Target, a Hahella protein of the thiol-disulfide isomerase and thioredoxin group: MRTFKLYGTLGCHLCDLAEEVINDVLEANPDALNFITLAKVDISDSDDLMTAYAERIPVLACAETQAELAWPFDHQAFVNFLNQNLR

Starting antibody Fv: VH: QVQLQQSGAELVRPGTSVKMSCKAAGYSSTKYDIGWIKQRPGHGLEWIGDIDPEDGEINYNEKFKVKATLTADTSSVTAYMQLSSLTSEDSAIYYCTRTYKNNLHYWGQGTLVTVSA VL: DIVMTQSPSSLAMSVGQKVTLSCKSSQSLYDSRRQRRNLAWYQQKPGQSPKMLVYFAFLLFSGVPDRFIGSGSGTDFTLTISSVQAEDLADYFCQQSLQLPPTFGAGTKLELK

Computed backbone of the complex, before any changes:
């Protein structure tokens, strides 16, 4: 099982748009949640996260591979990112 | 798995009304709307409207705004469509759908309405 | 309303052949802010209700075989069946999901030789 984190913060409009792209994909493919964990991470809770991400959010990251997908990304880019990080 | 179970076929006279139902089974945690589609031979597929069963918000196609009335009963997870002042042009198969962002993800089996003098 | 135009109106194919169905919209279905291509494809077999195949132009709906491939952006969209099977005998409809009212193409009838 792979862990994906969406780094962002409250009030981030682009972060909300990124989450909608992800939800669009998962809405009709709920079985994907048998193979991945998806978590939203609020970077404002950590000085280290703020240093790493404050000017780059939203960013989707795979915890195990350390690969990142920066906004903007569409449905295809998200699906490709998942597939590249499940192998 | 999501299933939509629609009420049975209706044979009705012109000038009357008919009310059909659409019951959702197989739960999802995702918010959704229930949409309604008309299908006649030679006229393709036409969207009638949709209803959000949680807050009752309704959208109608202007073409059907007088013809159709959409309602929902949240406690029974059932949506309804009433068609009024029936004519032969209302003879069709009517589908309900579970809708995500105007995408019709799941479809009921259809309710055949036949308007006959 | 957004007008959806499908071609061809009908098509006869043999099992194993590649099929491409076309759908054009009267205005762009691309939402660059939301990163959405607002086009869906449905299959309707004889005597059955429609079923979703593809949404947001290329996302395959759960349980749909991967021989169905959606593509396109803007106003021009295709549905490709990479190797047609006997069970693919159906009508195929495109539908814009960008705005109300959602509107459909007239359909393409796929027949097997």
């Amino acid at each position: 099982m792979r862990t994906f984190k969406l780094y962002g913060t409250l009030g981030c409009h682009l972060c909300d748009l990124a989450e909608e792209v992800i939800n669009d994909v998962l809405e009709a493919n709920p079985d994907a949640l048998n193979f991945i964990t998806l978590a939203k991470v609020d970077i404002s809770d950590s000085d280290d996260l703020m240093t790493a991400y404050a000017e780059r959010i939203p960013v989707l990251a795979c915890a195990e591979t350390q690969a990142e997908l920066a906004w903007p990304f569409d449905h295809q880019a998200f699906v490709n990112f998942l597939n590249q990080n499940l192998r | 798995q999501v299933q939509l179970q629609q009420s049975g076929a209706e044979l009705v006279r012109p000038g009357t009304s008919v009310k059909m139902s659409c019951k959702a089974a197989g739960y999802s945690s995702t918010k959704y709307d229930i949409g309604w589609i008309k299908q006649r031979p030679g006229h393709g597929l036409e969207w009638i409207g949709d209803i959000d069963p949680e807050d009752g918000e309704i959208n109608y196609n202007e073409k059907f705004k007088v013809k159709a009335t959409l309602t929902a009963d949240t406690s029974s997870v059932t949506a309804y469509m009433q068609l009024s002042s029936l004519t032969s042009e209302d003879s069709a198969i009517y589908y309900c759908t579970r809708t995500y962002k105007n995408n019709l993800h799941y479809w009921g089996q259809g309710t055949l309405v036949t308007v006959s003098a | 309303d957004i007008v959806m135009t499908q071609s061809p109106s009908s098509l006869a194919m043999s099992v194993g052949q590649k099929v491409t169905l076309s759908c054009k919209s009267s205005q762009s279905l691309y939402d660059s802010r939301r990163q959405r291509r607002n086009l869906a494809w449905y299959q309707q077999k004889p005597g059955q209700s429609p079923k979703m195949l593809v949404y947001f132009a290329f996302l395959l709906f759960s349980g749909v075989p991967d021989r169905f491939i959606g593509s396109g952006s803007g106003t021009d969209f295709t549905l490709t069946i990479s190797s047609v099977q006997a069970e693919d005998l159906a009508d195929y409809f495109c539908q814009q999901s960008l705005q109300l009212p959602p509107t459909f193409g007239a359909g393409t009838k796929l027949e097997l030789k």

The site combines an acidic helical stretch (Glu20, Asp24, Glu27), nonpolar neighbours (Leu17, Val25, Ala28), a loop from Trp71 to Asp74, and the adjoining His75. Antibody residues are marked VH or VL and numbered sequentially along each chain; unmarked residues belong to the target. All structures and binding outcomes here are computer predictions, not measurements.

## Design 1

Problem: VL Arg34 forms a salt bridge with Glu20. Does VL p.Arg34Leu improve binding over the starting design, our current lead?

Solution: No, predicted binding is on a par, and the lead stays. The leucine rests against Leu17 and Glu20, while VH Lys101 picks up a salt bridge to Glu20, which may offset the loss.

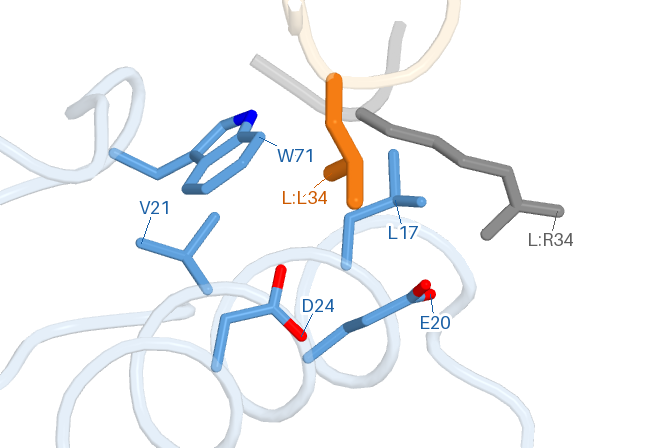
VL p.Arg34Leu near Leu17 and Glu20, with the old side chain gray, the new one orange and target residues blue. Dashes in these pictures mark polar contacts in a single prediction; the text follows the consensus of the predictions, so the two can differ.

## Design 2

Problem: VH Tyr100 hydrogen-bonds to Asp24 and lies against Asp24 and Glu27; VL Arg33 touches Leu17. What do VH p.Tyr100Phe and VL p.Arg33Asn do to the complex?

Solution: They greatly weaken it in the prediction. No reliable pose emerges, so contacts cannot show which replacement is responsible.

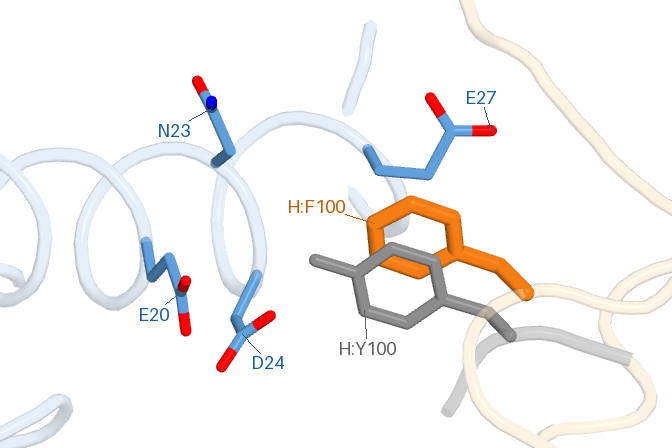
VH p.Tyr100Phe near Asp24 and Glu27.

## Design 3

Problem: VL Arg36 forms salt bridges with Glu20 and Asp24 and leans on His75. True or false: VL p.Arg36Gln makes a weaker binder.

Solution: True, it is predicted to be weaker. Glutamine only grazes Asp24 and His75, and the pose shifts. A neutral amide probably cannot hold two carboxylates as arginine does, even with VH Lys101 now pairing with Glu20.

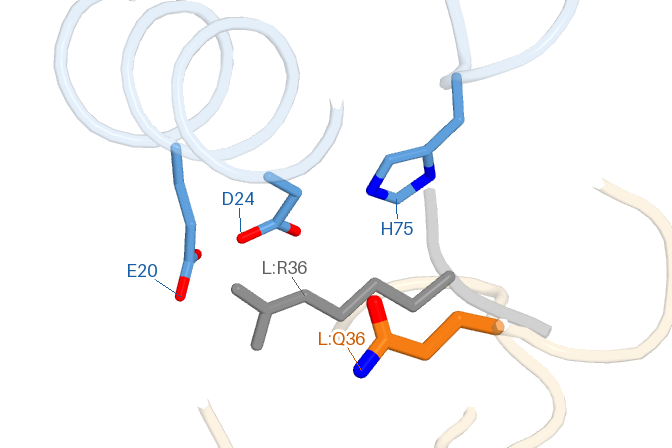
VL p.Arg36Gln with Glu20, Asp24 and His75.

## Design 4

Problem: VH Tyr100 hydrogen-bonds to Asp24, and VL Phe61 covers Ala28. Should VH p.Tyr100Phe with VL p.Phe61Asn go into affinity maturation?

Solution: No, the pair seems to undermine modelled binding. VH Phe100 still meets Asp24 and Glu27 but lacks the hydrogen bond. VL Asn61 hardly reaches Ala28, and VL Ser62 loses its backbone bond to that residue. Either replacement could account for the decline.

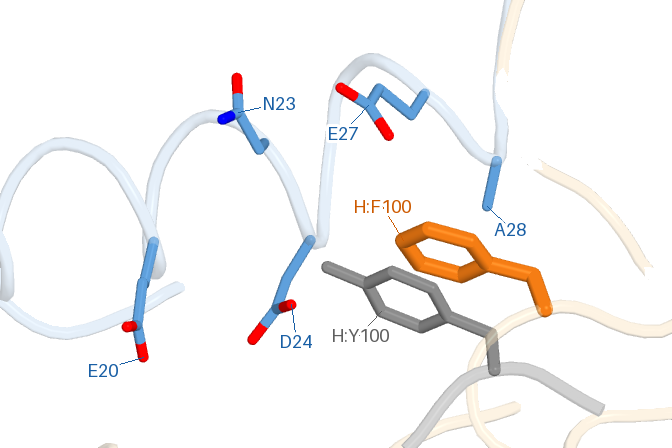
VH p.Tyr100Phe beside Asp24, Glu27 and Ala28.

## Design 5

Problem: VL Leu59 nestles against Val25 and His75, while VH Tyr100 engages Asp24 and Glu27. Is VH p.Tyr100Phe with VL p.Leu59Phe a downgrade from the current lead?

Solution: Yes, a large predicted downgrade, with no dependable pose. A bulkier ring may crowd Val25 and His75, but its effect cannot be separated from that of the missing hydroxyl.

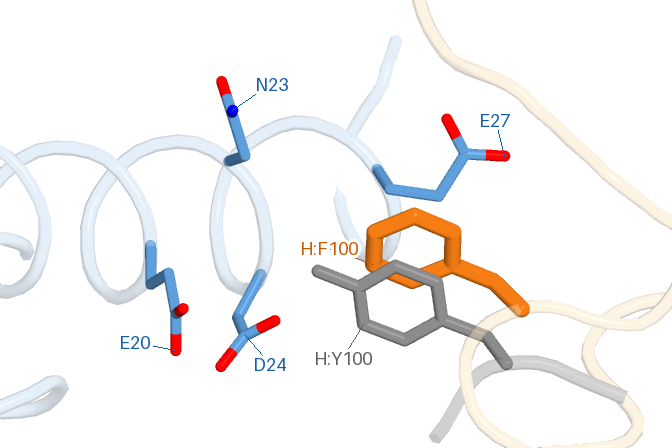
VH p.Tyr100Phe with Glu20, Asn23, Asp24 and Glu27.

## Design 6

Problem: VH Tyr100 and VH His105 both contact Glu27, and the tyrosine also bonds to Asp24. Is binding diminished by VH p.Tyr100Ser with VH p.His105Val?

Solution: Yes, computed binding is sharply diminished. The antibody cannot be placed with confidence; plausibly, two smaller side chains leave the acidic helix poorly supported.

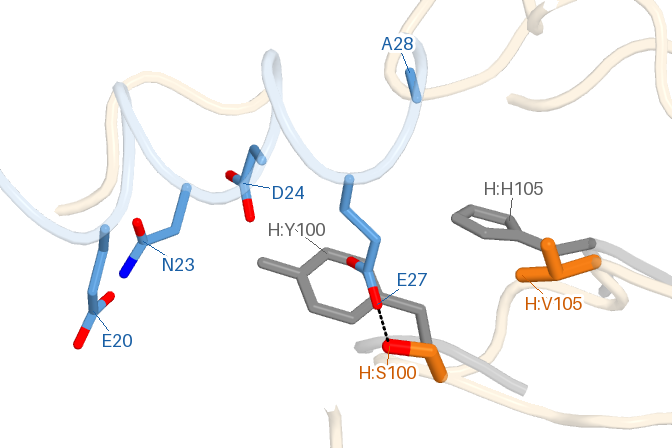
VH p.Tyr100Ser and VH p.His105Val near Asp24 and Glu27.

## Design 7

Problem: VH Ser29, in CDR-H1, makes no lasting target contact. Does VH p.Ser29Phe improve binding over the current lead?

Solution: Yes, predicted binding improves, and this becomes the current lead. Phenylalanine makes no lasting contact either, but VH Tyr32 now lies against Glu27 and hydrogen-bonds to it in place of VH Thr30. The benefit appears indirect, perhaps through a resettling of the loop.

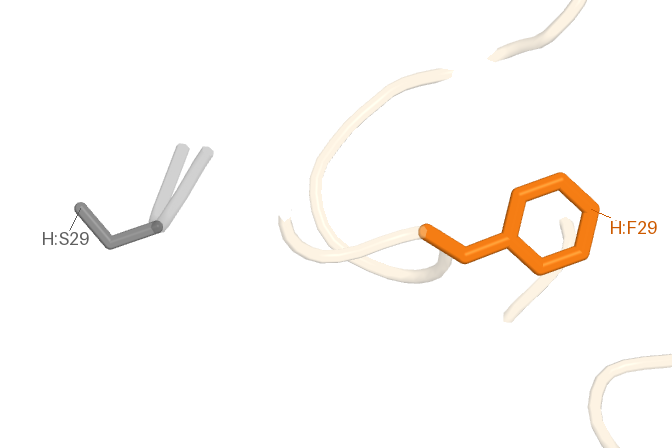
VH p.Ser29Phe, with the old binder laid onto the new pose and no target residue close enough to draw.

## Design 8

Problem: VH Tyr32 now bonds to Glu27, and VL Arg33 rests on Leu17. What do VH p.Tyr32Leu and VL p.Arg33Gly do to the strength of the complex?

Solution: They are predicted to weaken it. The leucine has no steady contact, and the glycine scarcely reaches Leu17. VH Thr30 regains its bond to Glu27, apparently too little to make up for these losses.

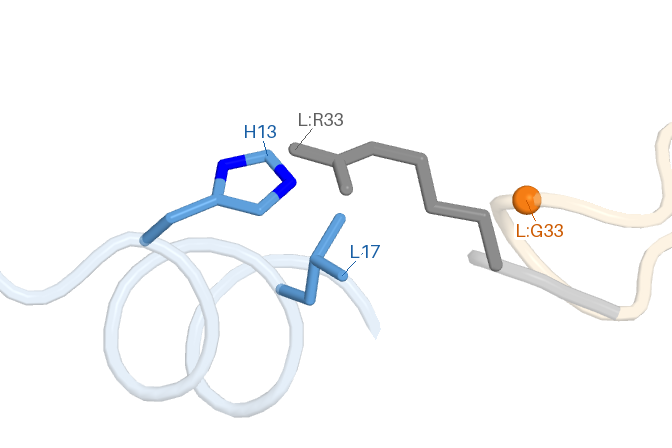
VL p.Arg33Gly near His13 and Leu17.

## Design 9

Problem: VL Arg36 bridges Glu20 and Asp24, whereas VL Leu60 only brushes Ala28 and Asn29. True or false: VL p.Arg36Leu with VL p.Leu60Tyr weakens binding.

Solution: True, modelled binding is weaker. VL Leu36 keeps contact with His75, but both salt bridges go and the pose shifts; VL Tyr60 remains peripheral. Together with Design 3, this suggests that the arginine's charge matters.

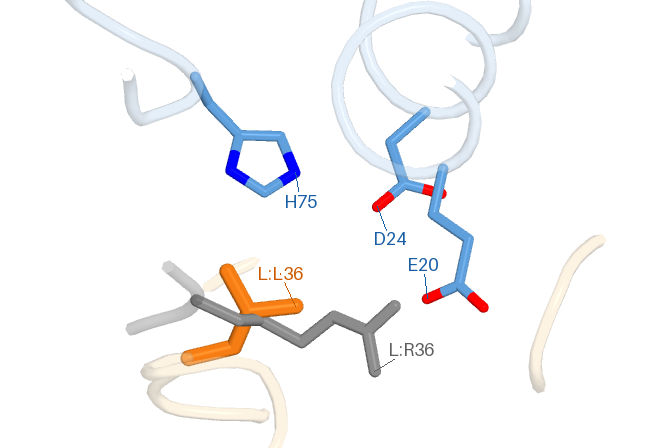
VL p.Arg36Leu with Glu20, Asp24 and His75.

## Design 10

Problem: VL Phe61, in CDR-L2, sits on Ala28. Should VL p.Phe61Tyr go into affinity maturation?

Solution: No, it is expected to undermine binding. Tyrosine still covers Ala28, so the local contact does not explain the decline. Farther away, VL Gln35 loses Trp71, Phe73 and Asp74, although Design 1 tolerates that same loss.

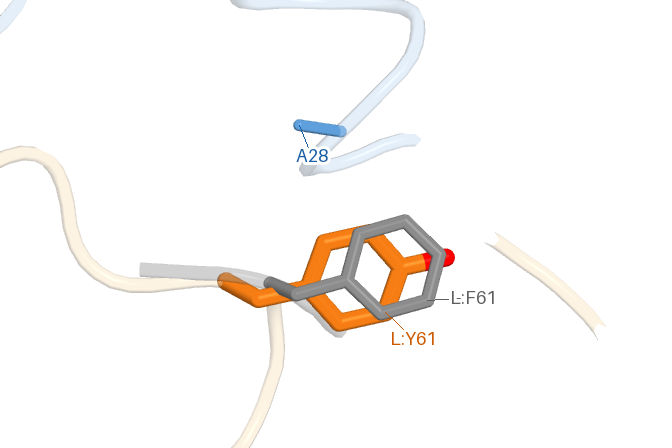
VL p.Phe61Tyr beside Ala28.

## Design 11

Problem: VH His105 only skims Glu27 in the current lead, and VL Gln35 lies along the Trp71 to Asp74 loop. Is VH p.His105Gln with VL p.Gln35Leu a downgrade?

Solution: No, it is a predicted upgrade, and both replacements join the current lead. VH Gln105 hydrogen-bonds to Glu27, while VL Leu35 retains the loop contacts. An amide suits a carboxylate, and leucine suits Trp71, Pro72 and Phe73, so either or both may help.

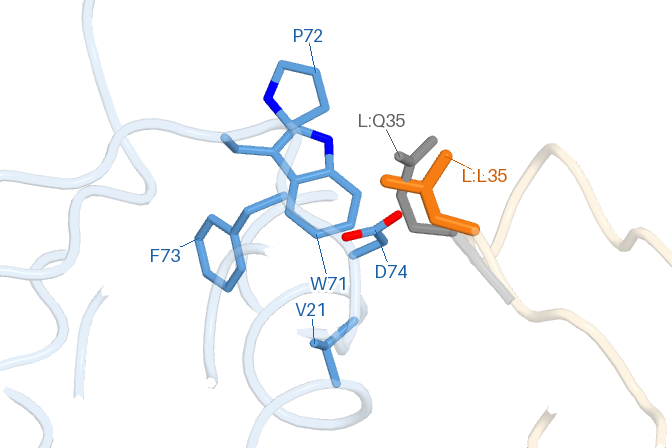
VL p.Gln35Leu with Trp71, Pro72, Phe73 and Asp74.

## Design 12

Problem: VL Phe58 lies against His75, Gln76 and Val79. Is binding diminished by VL p.Phe58Leu?

Solution: No, computed binding is about the same, and the lead is unchanged. Leucine keeps only a glancing contact with Gln76, suggesting that the ring's packing contributes little.

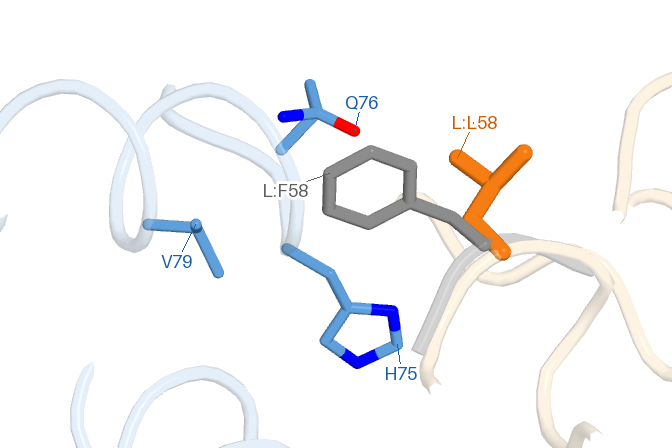
VL p.Phe58Leu near His75, Gln76 and Val79.

## Design 13

Problem: VH Tyr100 engages Asp24 and Glu27, and VL Ser62 shares a backbone hydrogen bond with Ala28. Does VH p.Tyr100Thr with VL p.Ser62Leu improve binding?

Solution: No, predicted binding declines steeply. VL Leu62 preserves the backbone bond, but VH Thr100 loses Asp24 and hardly reaches Glu27. VH Tyr32 and VH Arg98 also let go of Glu27, though VH Lys101 pairs with it. Losing the large tyrosine is the likelier cause.

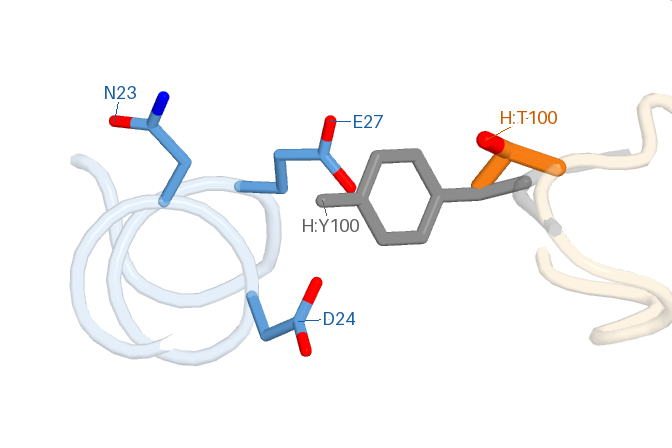
VH p.Tyr100Thr near Asn23, Asp24 and Glu27.

## Design 14

Problem: VL Arg34 pairs with Glu20, framework residue VL Tyr55 bonds to the backbone of Asp24 and Ala28, and VL Leu59 touches Asp24, Val25 and His75. What do VL p.Arg34Asn, VL p.Tyr55Phe and VL p.Leu59Phe do to the complex?

Solution: They severely weaken it in the prediction, leaving no trustworthy pose. VL Phe59 also appears in Design 5, which hints at crowding, but neither design isolates it.

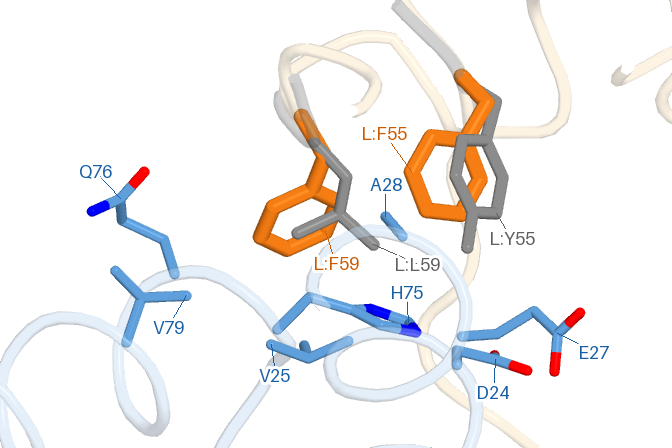
VL p.Leu59Phe and VL p.Tyr55Phe near Asp24, Val25, Ala28 and His75.

## Design 15

Problem: VH Thr99 has no steady target contact, VL Tyr55 bonds to the backbone of Asp24 and Ala28, and VL Phe58 meets His75, Gln76 and Val79. True or false: combining VH p.Thr99Asp, VL p.Tyr55Val and VL p.Phe58Leu makes a weaker binder.

Solution: False, it is predicted to be stronger, and all three enter the current lead. VH Asp99 has no steady contact, VL Val55 just brushes Ala28, and VL Leu58 grazes Gln76. VL Leu59 and VL Phe61 gain contact with Ala28, while VH Arg98 loses its salt bridge to Glu27. Smaller side chains may let CDR-L2 settle around Ala28, but the contacts explain the gain only partly.

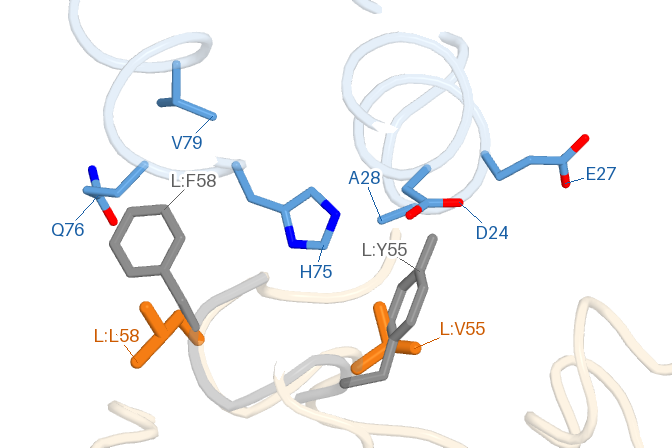
VL p.Tyr55Val and VL p.Phe58Leu near Ala28, His75 and Gln76.

## Design 16

Problem: VL Arg34 pairs with Glu20, VL Leu35 lines the Trp71 to Asp74 loop, and VL Phe56 presses on Asp24 and His75. Should VL p.Arg34Gln, VL p.Leu35Val and VL p.Phe56Asn go into affinity maturation?

Solution: No, together they badly undermine predicted binding, and no reliable pose results. Since Design 1 tolerates losing VL Arg34, reduced nonpolar packing at the other two positions is a reasonable suspect.

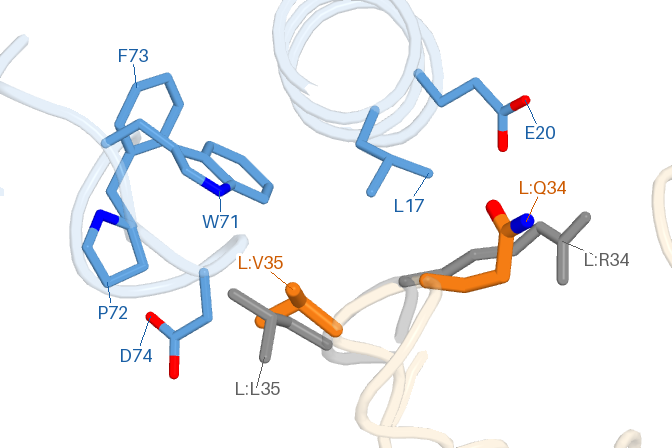
VL p.Leu35Val and VL p.Arg34Gln near Glu20, Trp71 and Phe73.

## What the target wants

Design 15 is the best overall, with far better predicted binding than the start and a confidently modelled interface. It carries p.Ser29Phe, p.Thr99Asp and p.His105Gln in VH, and p.Gln35Leu, p.Tyr55Val and p.Phe58Leu in VL.

Final sequence: VH: QVQLQQSGAELVRPGTSVKMSCKAAGYSFTKYDIGWIKQRPGHGLEWIGDIDPEDGEINYNEKFKVKATLTADTSSVTAYMQLSSLTSEDSAIYYCTRDYKNNLQYWGQGTLVTVSA VL: DIVMTQSPSSLAMSVGQKVTLSCKSSQSLYDSRRLRRNLAWYQQKPGQSPKMLVVFALLLFSGVPDRFIGSGSGTDFTLTISSVQAEDLADYFCQQSLQLPPTFGAGTKLELK

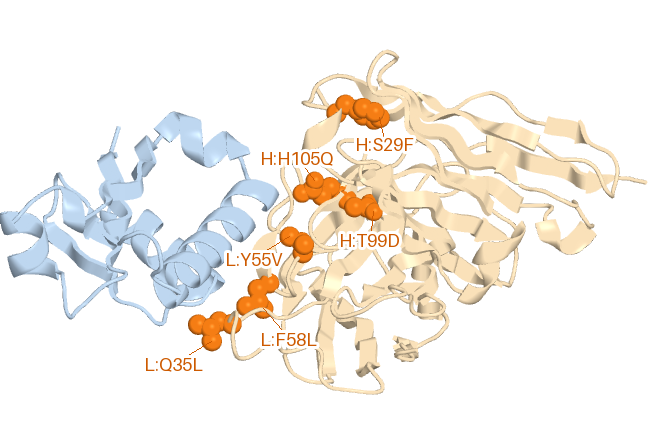
The whole final complex, with the target pale blue, the binder pale orange and side chains that differ from the start as orange spheres.

The predictions favor positive charges and hydrogen-bond donors along the acidic helix: VL Arg36 between Glu20 and Asp24, VH Tyr100 and VH Lys101 at Asp24, and VH Tyr32 and VH Gln105 at Glu27, apparently with indirect help from VH Phe29. Around these they favor nonpolar packing, with VL Leu35 on the Trp71 loop, VL Phe56 and VL Leu59 by His75, and VL Phe61 on Ala28. VL positions 34 and 58 both tolerate leucine.

They disfavor neutralizing VL Arg36 or adding a hydroxyl to VL Phe61. Replacing VH Tyr100 or enlarging VL Leu59 also looks best avoided, although that evidence comes only from combined replacements.